Engineer: Let's start with the chemistry of this site. Acidic side chains sit among greasy ones, with a few basic groups close by, so a binder has to answer charge with charge and still cover the oily patches. The target is the pyridoxamine 5'-phosphate oxidase N-terminal domain-containing protein from Oxalobacteraceae, and the binder is a nanobody. Both are numbered sequentially along the chains shown.
Target sequence: MDFNFPDDGRIADFETLEQLFGKPVLTARQESDRLHARFRDFVEGAPFMILATTGANGLDASAKGDAGGFVRVLDDKTLLIPERGGNGRNDSVRNIVGDPRVALTFLIPGNNDLLRVNGRAFVSVAPDLLEQFDRLPRCVIVVSVDEVFSQCSRAVEQSKLWASNC
Starting binder sequence: QVQLQESGGGLVQPGGSLRLSCAASGSISDFLLMGWYRQPPGKQREWVATISRAGRTKYADSVKGRFAISRDNAKNTVYLQMNDLKPEDTAVYYCNALSEFRDSWGQGTQVTVSS

Structure prediction before any mutation:
Amino acid sequence: MDFNFPDDGRIADFETLEQLFGKPVLTARQESDRLHARFRDFVEGAPFMILATTGANGLDASAKGDAGGFVRVLDDKTLLIPERGGNGRNDSVRNIVGDPRVALTFLIPGNNDLLRVNGRAFVSVAPDLLEQFDRLPRCVIVVSVDEVFSQCSRAVEQSKLWASNC
Amino acid sequence: QVQLQESGGGLVQPGGSLRLSCAASGSISDFLLMGWYRQPPGKQREWVATISRAGRTKYADSVKGRFAISRDNAKNTVYLQMNDLKPEDTAVYYCNALSEFRDSWGQGTQVTVSS
């Protein structure tokens, strides 16, 4: 069987991609549709996450961080992310207002595991949401959880991401 | 739209107890949060307690250890057990419920703590 790759090297269809990698494994899927107890503990222990959003100007991936427990798990389908607006950028909340789709990646220093959450979000200033936080945020991003993926990340391990010396 | 109705307020002596009820006209299992706020005479409304639909509770420092929030999904009711009441607990108490779509409030029930 002859392989036929494009002259410009661009892979623009799945047939060509499968010449390179073969057919995908059919079992690649989410681990859960909700935050079971160990996932809740990971989220509430994570001092750092990347929030991916989309909007009129394209995709955004923004770092969010504070002392561990800054993201609250309200229940097994709901996360609360505080938005304090400290640097004047608000790309994430602007995007969410226009398009509720979000993806989250949680990291814990010293842990090679990642937790990924896909879901839908809205932005709120409701008092009962603000009061979930000891230091009141300016608004709260409320995430409904659709998919959860937990994995030991070879990228984190191989990059030695948790080596000291910032 | 879910309607919220508080009950159980009244006059009580310092050190006494009251149990407030908040009856909802529909299922409370869909609300992300339910809670209690109060408005003391001449002051702004302040947060008292919150319970999530998973049953996780949070309290204002001024009531911690004296008040307990609970929920009964079968009866569509949230309760506030208030113990060791003090004159500064005098206020109109409001029930509140938050969904993805709206924040709903009850009409309030008066609690007066006086000799």

Analyst: One caution covers everything that follows: the structures and the binding effects we discuss are computed, and none has been measured. In the starting model, the binder's CDR1 and CDR3 cover the target's Leu74, Asp128 and Leu129, while CDR2 reaches Glu44, Asp75 and Asp134.

Engineer: Step one is Arg53Asn, in CDR2. Arg53 forms a salt bridge with the target's Asp75 and a hydrogen bond to its Thr78. Is predicted binding to the target worse or better with Arg53Asn?

Analyst: Worse, by prediction, so the starting design remains the best design so far. The model doesn't place Asn53 reliably, so its new contacts can't be read. A likely reason is charge: Asn is neutral and can't form a salt bridge with Asp75.

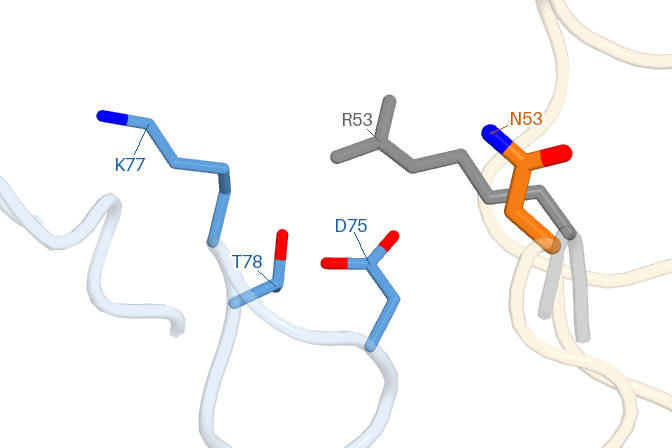
Close-up of Arg53Asn, with the old side chain in gray, the new one in orange and the target's Asp75, Lys77 and Thr78 in blue. In every panel, a dashed line is a polar contact in that particular model; the discussion ignores those that don't recur across predictions.

Engineer: Step two makes two substitutions together, Gly55Asp in CDR2 and Leu98Phe in CDR3. Gly55 has no steady contact with the target, while Leu98 lies against the target's Asp128 and Leu129. Compared with the best design so far, does the double variant have improved binding to the target?

Analyst: Yes, binding is predicted to improve, and both substitutions carry forward. Phe98 still meets Asp128 and Leu129 and now reaches the target's Ala126 too. Asp55 still has no steady contact. The larger aromatic ring may cover more of the greasy surface, but the substitutions came together, so this step can't divide the credit.

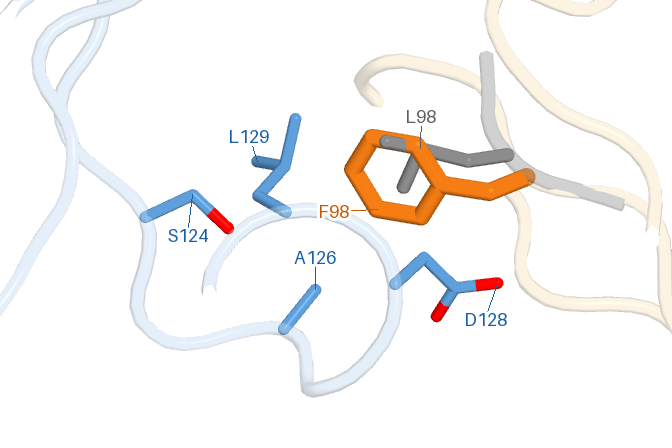
Close-up of Leu98Phe, one of this step's two substitutions, with the target's Ser124, Ala126, Asp128 and Leu129.

Engineer: Step three is Lys58Thr, in CDR2. Lys58 makes a salt bridge with the target's Asp134, hydrogen-bonds to the backbone of Glu131 and rests on Gln132 and Phe133. If we introduce Lys58Thr, should we expect the binder to improve?

Analyst: No, expect a large decline; the substitution is dropped. Thr58 has no dependable modelled position. Thr is shorter and uncharged, so the probable cost is the lost attraction to Asp134.

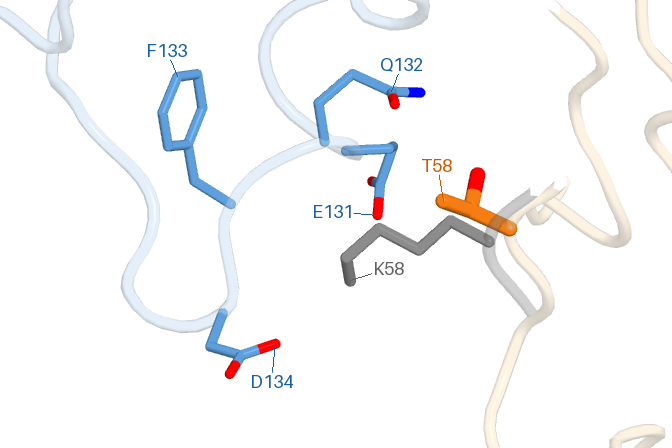
Close-up of Lys58Thr, with the target's Glu131, Gln132, Phe133 and Asp134.

Engineer: Step four is Asn96Arg, in CDR3. Asn96 only grazes the target's Asp128. Does the binder bind the target better with Asn96Arg?

Analyst: Yes, better, according to the prediction, and Arg96 stays in the best design so far. It lies along Asp128 and forms a salt bridge with it. The binder's Asp103, previously an unfavorable like charge near Asp128, is no longer listed close to it. A positive side chain facing an acidic one is the plausible reason.

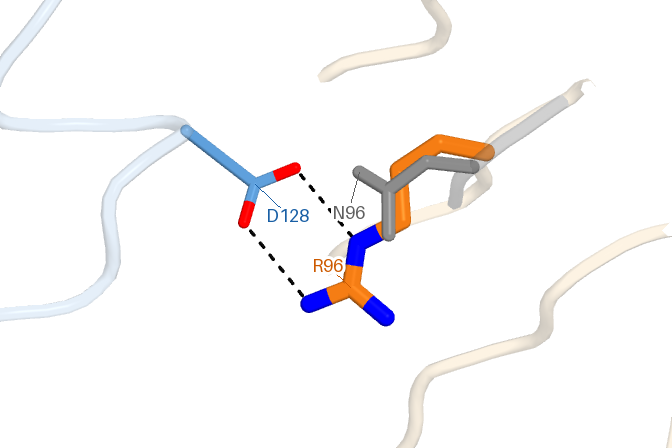
Close-up of Asn96Arg beside the target's Asp128.

Engineer: Step five is Leu33Phe, in CDR1. Leu33 nestles against the target's Leu74, Asp128, Leu129 and Gln132. Would you keep the Leu33Phe variant or drop it?

Analyst: Drop it; predicted binding suffers badly. The model gives no trustworthy placement for Phe33. Both side chains are greasy, so polarity isn't the issue; the larger, rigid ring may simply be too bulky here.

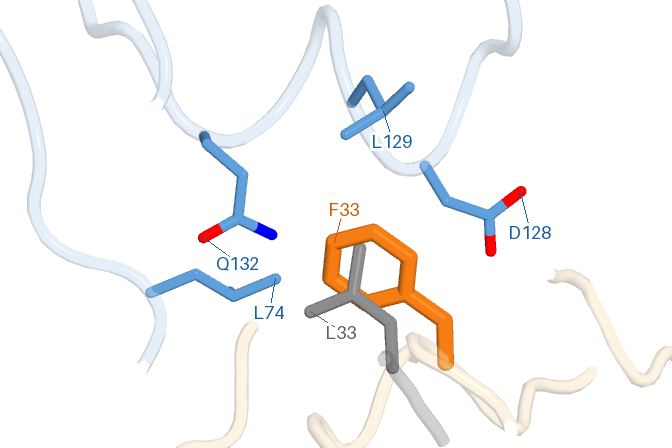
Close-up of Leu33Phe, with the target's Leu74, Asp128, Leu129 and Gln132.

Engineer: Step six is Thr50Ser, in CDR2. Thr50 hydrogen-bonds to the target's Gln132. True or false: the Thr50Ser variant is predicted to bind the target less tightly than the best design so far does.

Analyst: False; it is predicted to bind more tightly, so Ser50 carries forward. Ser50 keeps the same hydrogen bond to Gln132. Ser is Thr without a methyl group, but the contacts don't show why the smaller side chain does better.

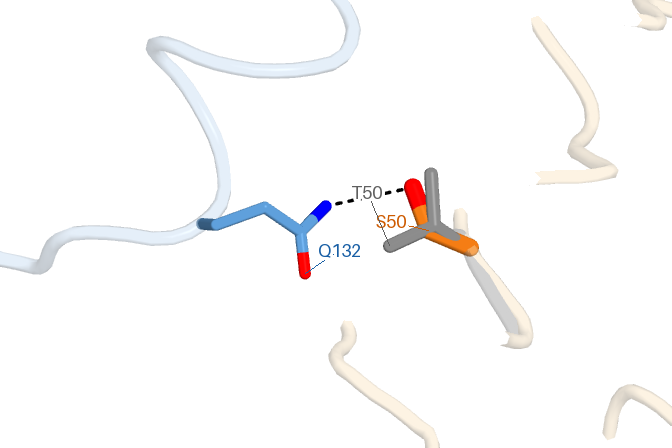
Close-up of Thr50Ser, with the target's Gln132.

Engineer: Step seven is Arg56His, in CDR2. Arg56 has a salt bridge with the target's Glu44 and a hydrogen bond to the backbone of Val73, though it also sits near the like-charged Arg40. Is predicted binding worse or better with Arg56His?

Analyst: Much worse in the prediction, so Arg56 stays. His56 hydrogen-bonds to the backbone of the target's Leu74 instead, and the Glu44 salt bridge is gone. His is shorter and often uncharged, so it probably can't replace that attraction. Moving away from Arg40 doesn't make up for it.

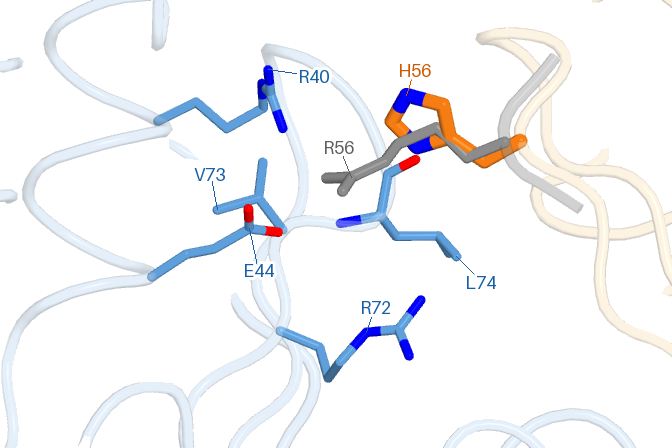
Close-up of Arg56His, with the target's Arg40, Glu44, Arg72, Val73 and Leu74.

Engineer: Step eight returns to CDR1 with Leu33Tyr. In the best design so far, Leu33 touches the target's Leu74, Asp128 and Gln132. Does the Leu33Tyr variant have improved binding to the target?

Analyst: No, binding is predicted to decline sharply, and Leu33 is retained. Tyr33 actually gains contacts, touching Leu129 as well and hydrogen-bonding to Gln132. Its neighbors pay, though: the binder's Tyr37 and Ser52 lose their hydrogen bonds to the target's backbone, and Ser50 switches from Gln132 to Asp128. As with Phe33, excess bulk is a reasonable inference.

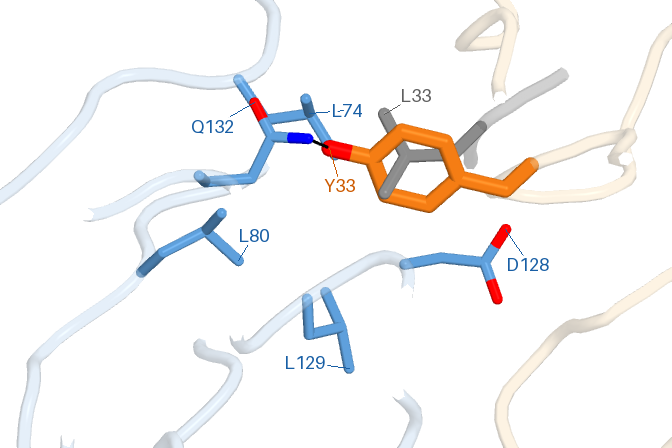
Close-up of Leu33Tyr, with the target's Leu74, Leu80, Asp128, Leu129 and Gln132.

Engineer: Step nine is Ser52Ala, in CDR2. Ser52 rests on the target's Leu74 and hydrogen-bonds to its backbone. If we introduce Ser52Ala, should we expect the binder to improve?

Analyst: No, expect a large decline; Ser52 stays. Ala52 still rests on Leu74, but the hydrogen bond is absent. Ala has no hydroxyl group, so losing that bond is the likeliest explanation.

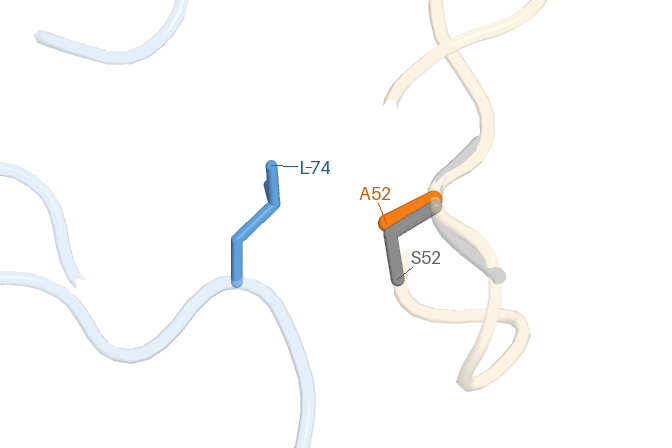
Close-up of Ser52Ala, with the target's Leu74.

Engineer: Step ten is Lys58Ser, at the position where Thr was tried. Lys58 still has its salt bridge with the target's Asp134, its hydrogen bond to the backbone of Glu131 and its contacts with Gln132 and Phe133. Does the binder bind the target better with Lys58Ser?

Analyst: No, worse, by prediction, and Lys58 remains. Ser58 hydrogen-bonds to Gln132, but the salt bridge disappears. Like Thr, Ser is short and uncharged, which again points to the value of a long, positive side chain.

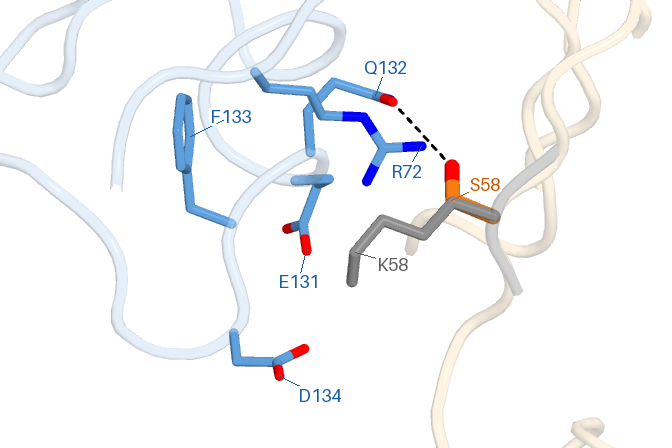
Close-up of Lys58Ser, with the target's Arg72, Glu131, Gln132, Phe133 and Asp134.

Engineer: Step eleven is Phe98Leu, which restores the starting residue in CDR3 alone. Phe98 lies against the target's Ala126, Asp128 and Leu129. Would you keep the Phe98Leu variant or drop it?

Analyst: Drop it; predicted binding falls a long way. Leu98 touches the same three residues, but the binder's Ser50 loses its hydrogen bond to Gln132 and Lys58 loses the one to the backbone of Glu131. Leu is smaller and lacks an aromatic ring, so it may fill this spot less well. This isolates position 98: Phe is favored over Leu, at least in this later background. Asp55's share in step two remains unknown.

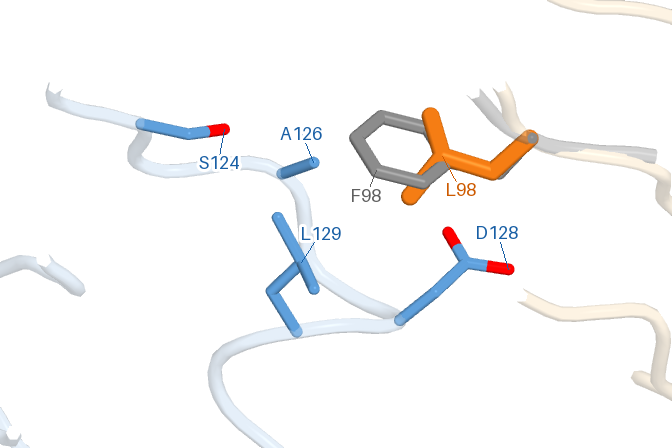
Close-up of Phe98Leu, with the target's Ser124, Ala126, Asp128 and Leu129.

Engineer: Step twelve pairs Arg56His with Phe98Arg. Arg56 holds the target's Glu44 and the backbone of Val73, and Phe98 covers Ala126, Asp128 and Leu129. True or false: this double variant is predicted to bind the target less tightly than the best design so far does.

Analyst: True, it is predicted to bind far less tightly, and neither substitution is kept. The binder takes up a different pose, with His56 against the target's Val125 and Arg98 in a salt bridge with Glu131 and touching Leu136. Arg56His alone already scored poorly in the predictions, but Arg98 isn't tested alone, so its share is unclear.

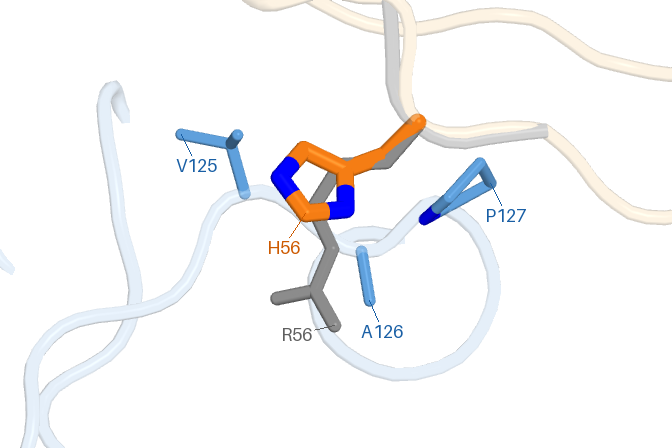
Close-up of Arg56His from the double variant, with the old binder laid onto the new pose and the target's Val125, Ala126 and Pro127 shown.

Engineer: Step thirteen is Ser52Tyr. Ser52 has the same contact with the target's Leu74 and hydrogen bond to its backbone as before. Is predicted binding worse or better with Ser52Tyr?

Analyst: Much worse, the prediction says, so Ser52 stays. Tyr52 can't be placed with confidence. Tyr does carry a hydroxyl group, so the probable problem is its much greater size.

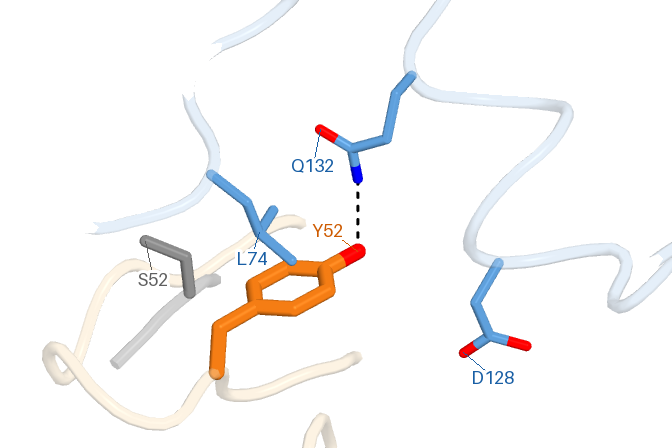
Close-up of Ser52Tyr, with the target's Leu74, Asp128 and Gln132.

Engineer: Step fourteen combines Ser52Leu with Phe98His. Ser52 contacts the target's Leu74, including its backbone, and Phe98 covers Ala126, Asp128 and Leu129. Does the pair improve binding over the best design so far?

Analyst: No, binding is predicted to drop steeply, and both substitutions are dropped. Neither new side chain has a reliable modelled position. Leu can't make Ser52's hydrogen bond, and His is more polar than Phe; either change could contribute, and nothing here separates them.

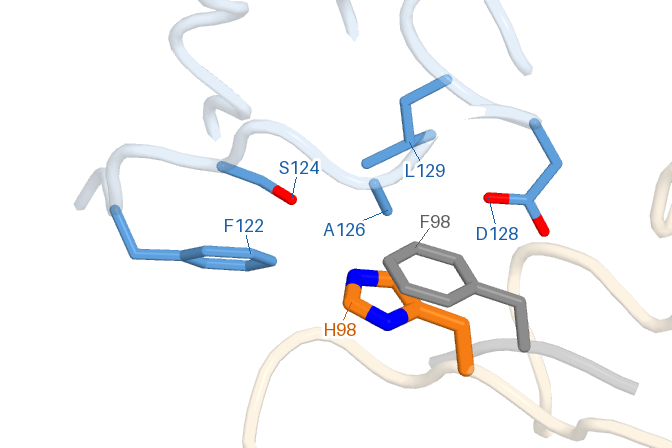
Close-up of Phe98His, one of this step's two substitutions, with the target's Phe122, Ser124, Ala126, Asp128 and Leu129.

Engineer: Step fifteen is Phe98Gln. Phe98 still lies against the target's Ala126, Asp128 and Leu129. If we introduce Phe98Gln, should we expect the binder to improve?

Analyst: No, expect a large decline; Phe98 stays. The model finds no settled position for Gln98. Gln is polar and has no ring, so it is probably a poor cover for the greasy part of this surface.

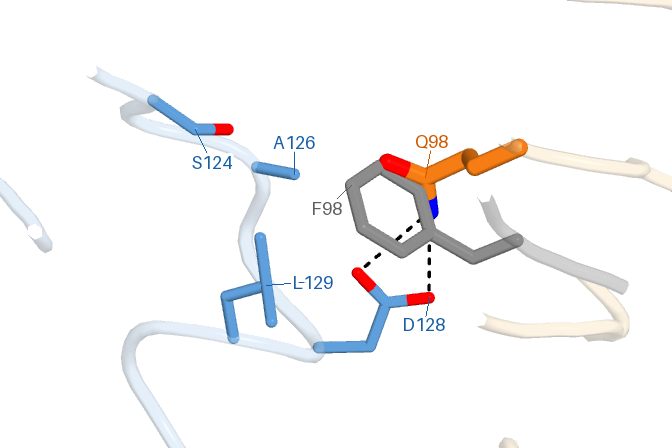
Close-up of Phe98Gln, with the target's Ser124, Ala126, Asp128 and Leu129.

Engineer: Where does that leave the design?

Analyst: The overall best is the variant from step six, carrying Thr50Ser, Gly55Asp, Asn96Arg and Leu98Phe. It is predicted to bind far better than the starting design, and its modelled interface is confident.
Final binder sequence: QVQLQESGGGLVQPGGSLRLSCAASGSISDFLLMGWYRQPPGKQREWVASISRADRTKYADSVKGRFAISRDNAKNTVYLQMNDLKPEDTAVYYCRAFSEFRDSWGQGTQVTVSS

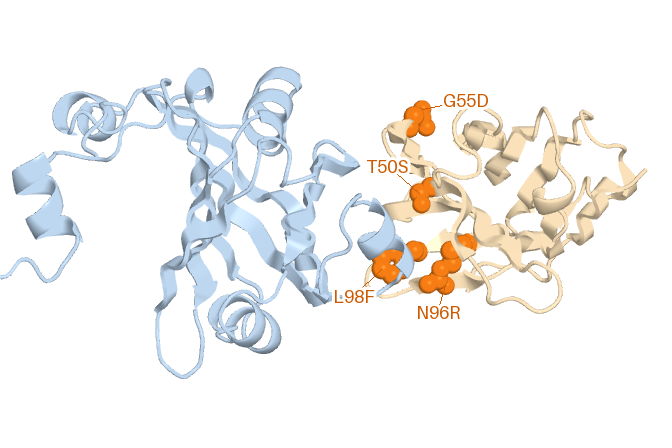
The whole final complex, with the target in pale blue, the binder in pale orange and the side chains that differ from the start as orange spheres.

Engineer: So what does this target want from a binder?

Analyst: The predictions favor positive side chains facing its acidic residues: Arg53 toward Asp75, Arg56 toward Glu44, Lys58 toward Asp134 and Arg96 toward Asp128. The neutral replacements at 53 and 58 are predicted to weaken binding, as is His at 56.

Between those charges, shape seems to matter. Position 98 favors Phe over Leu or Gln; His and Arg also fare poorly there, but only in paired substitutions. Position 33 favors Leu, with Phe and Tyr apparently too large. Position 52 favors Ser, small and able to hydrogen-bond to the backbone of Leu74: Ala loses that bond, Tyr is probably too bulky, and Leu is tried only in a pair. Ser is also preferred to Thr at 50, for reasons the contacts don't reveal, and Asp55's contribution is unresolved.

The predictions therefore advise against giving up the positive charges, adding bulk at 33 or 52, or swapping the aromatic ring at 98 for a smaller or more polar side chain. Extra contacts alone aren't a safe guide either, as Tyr33 shows.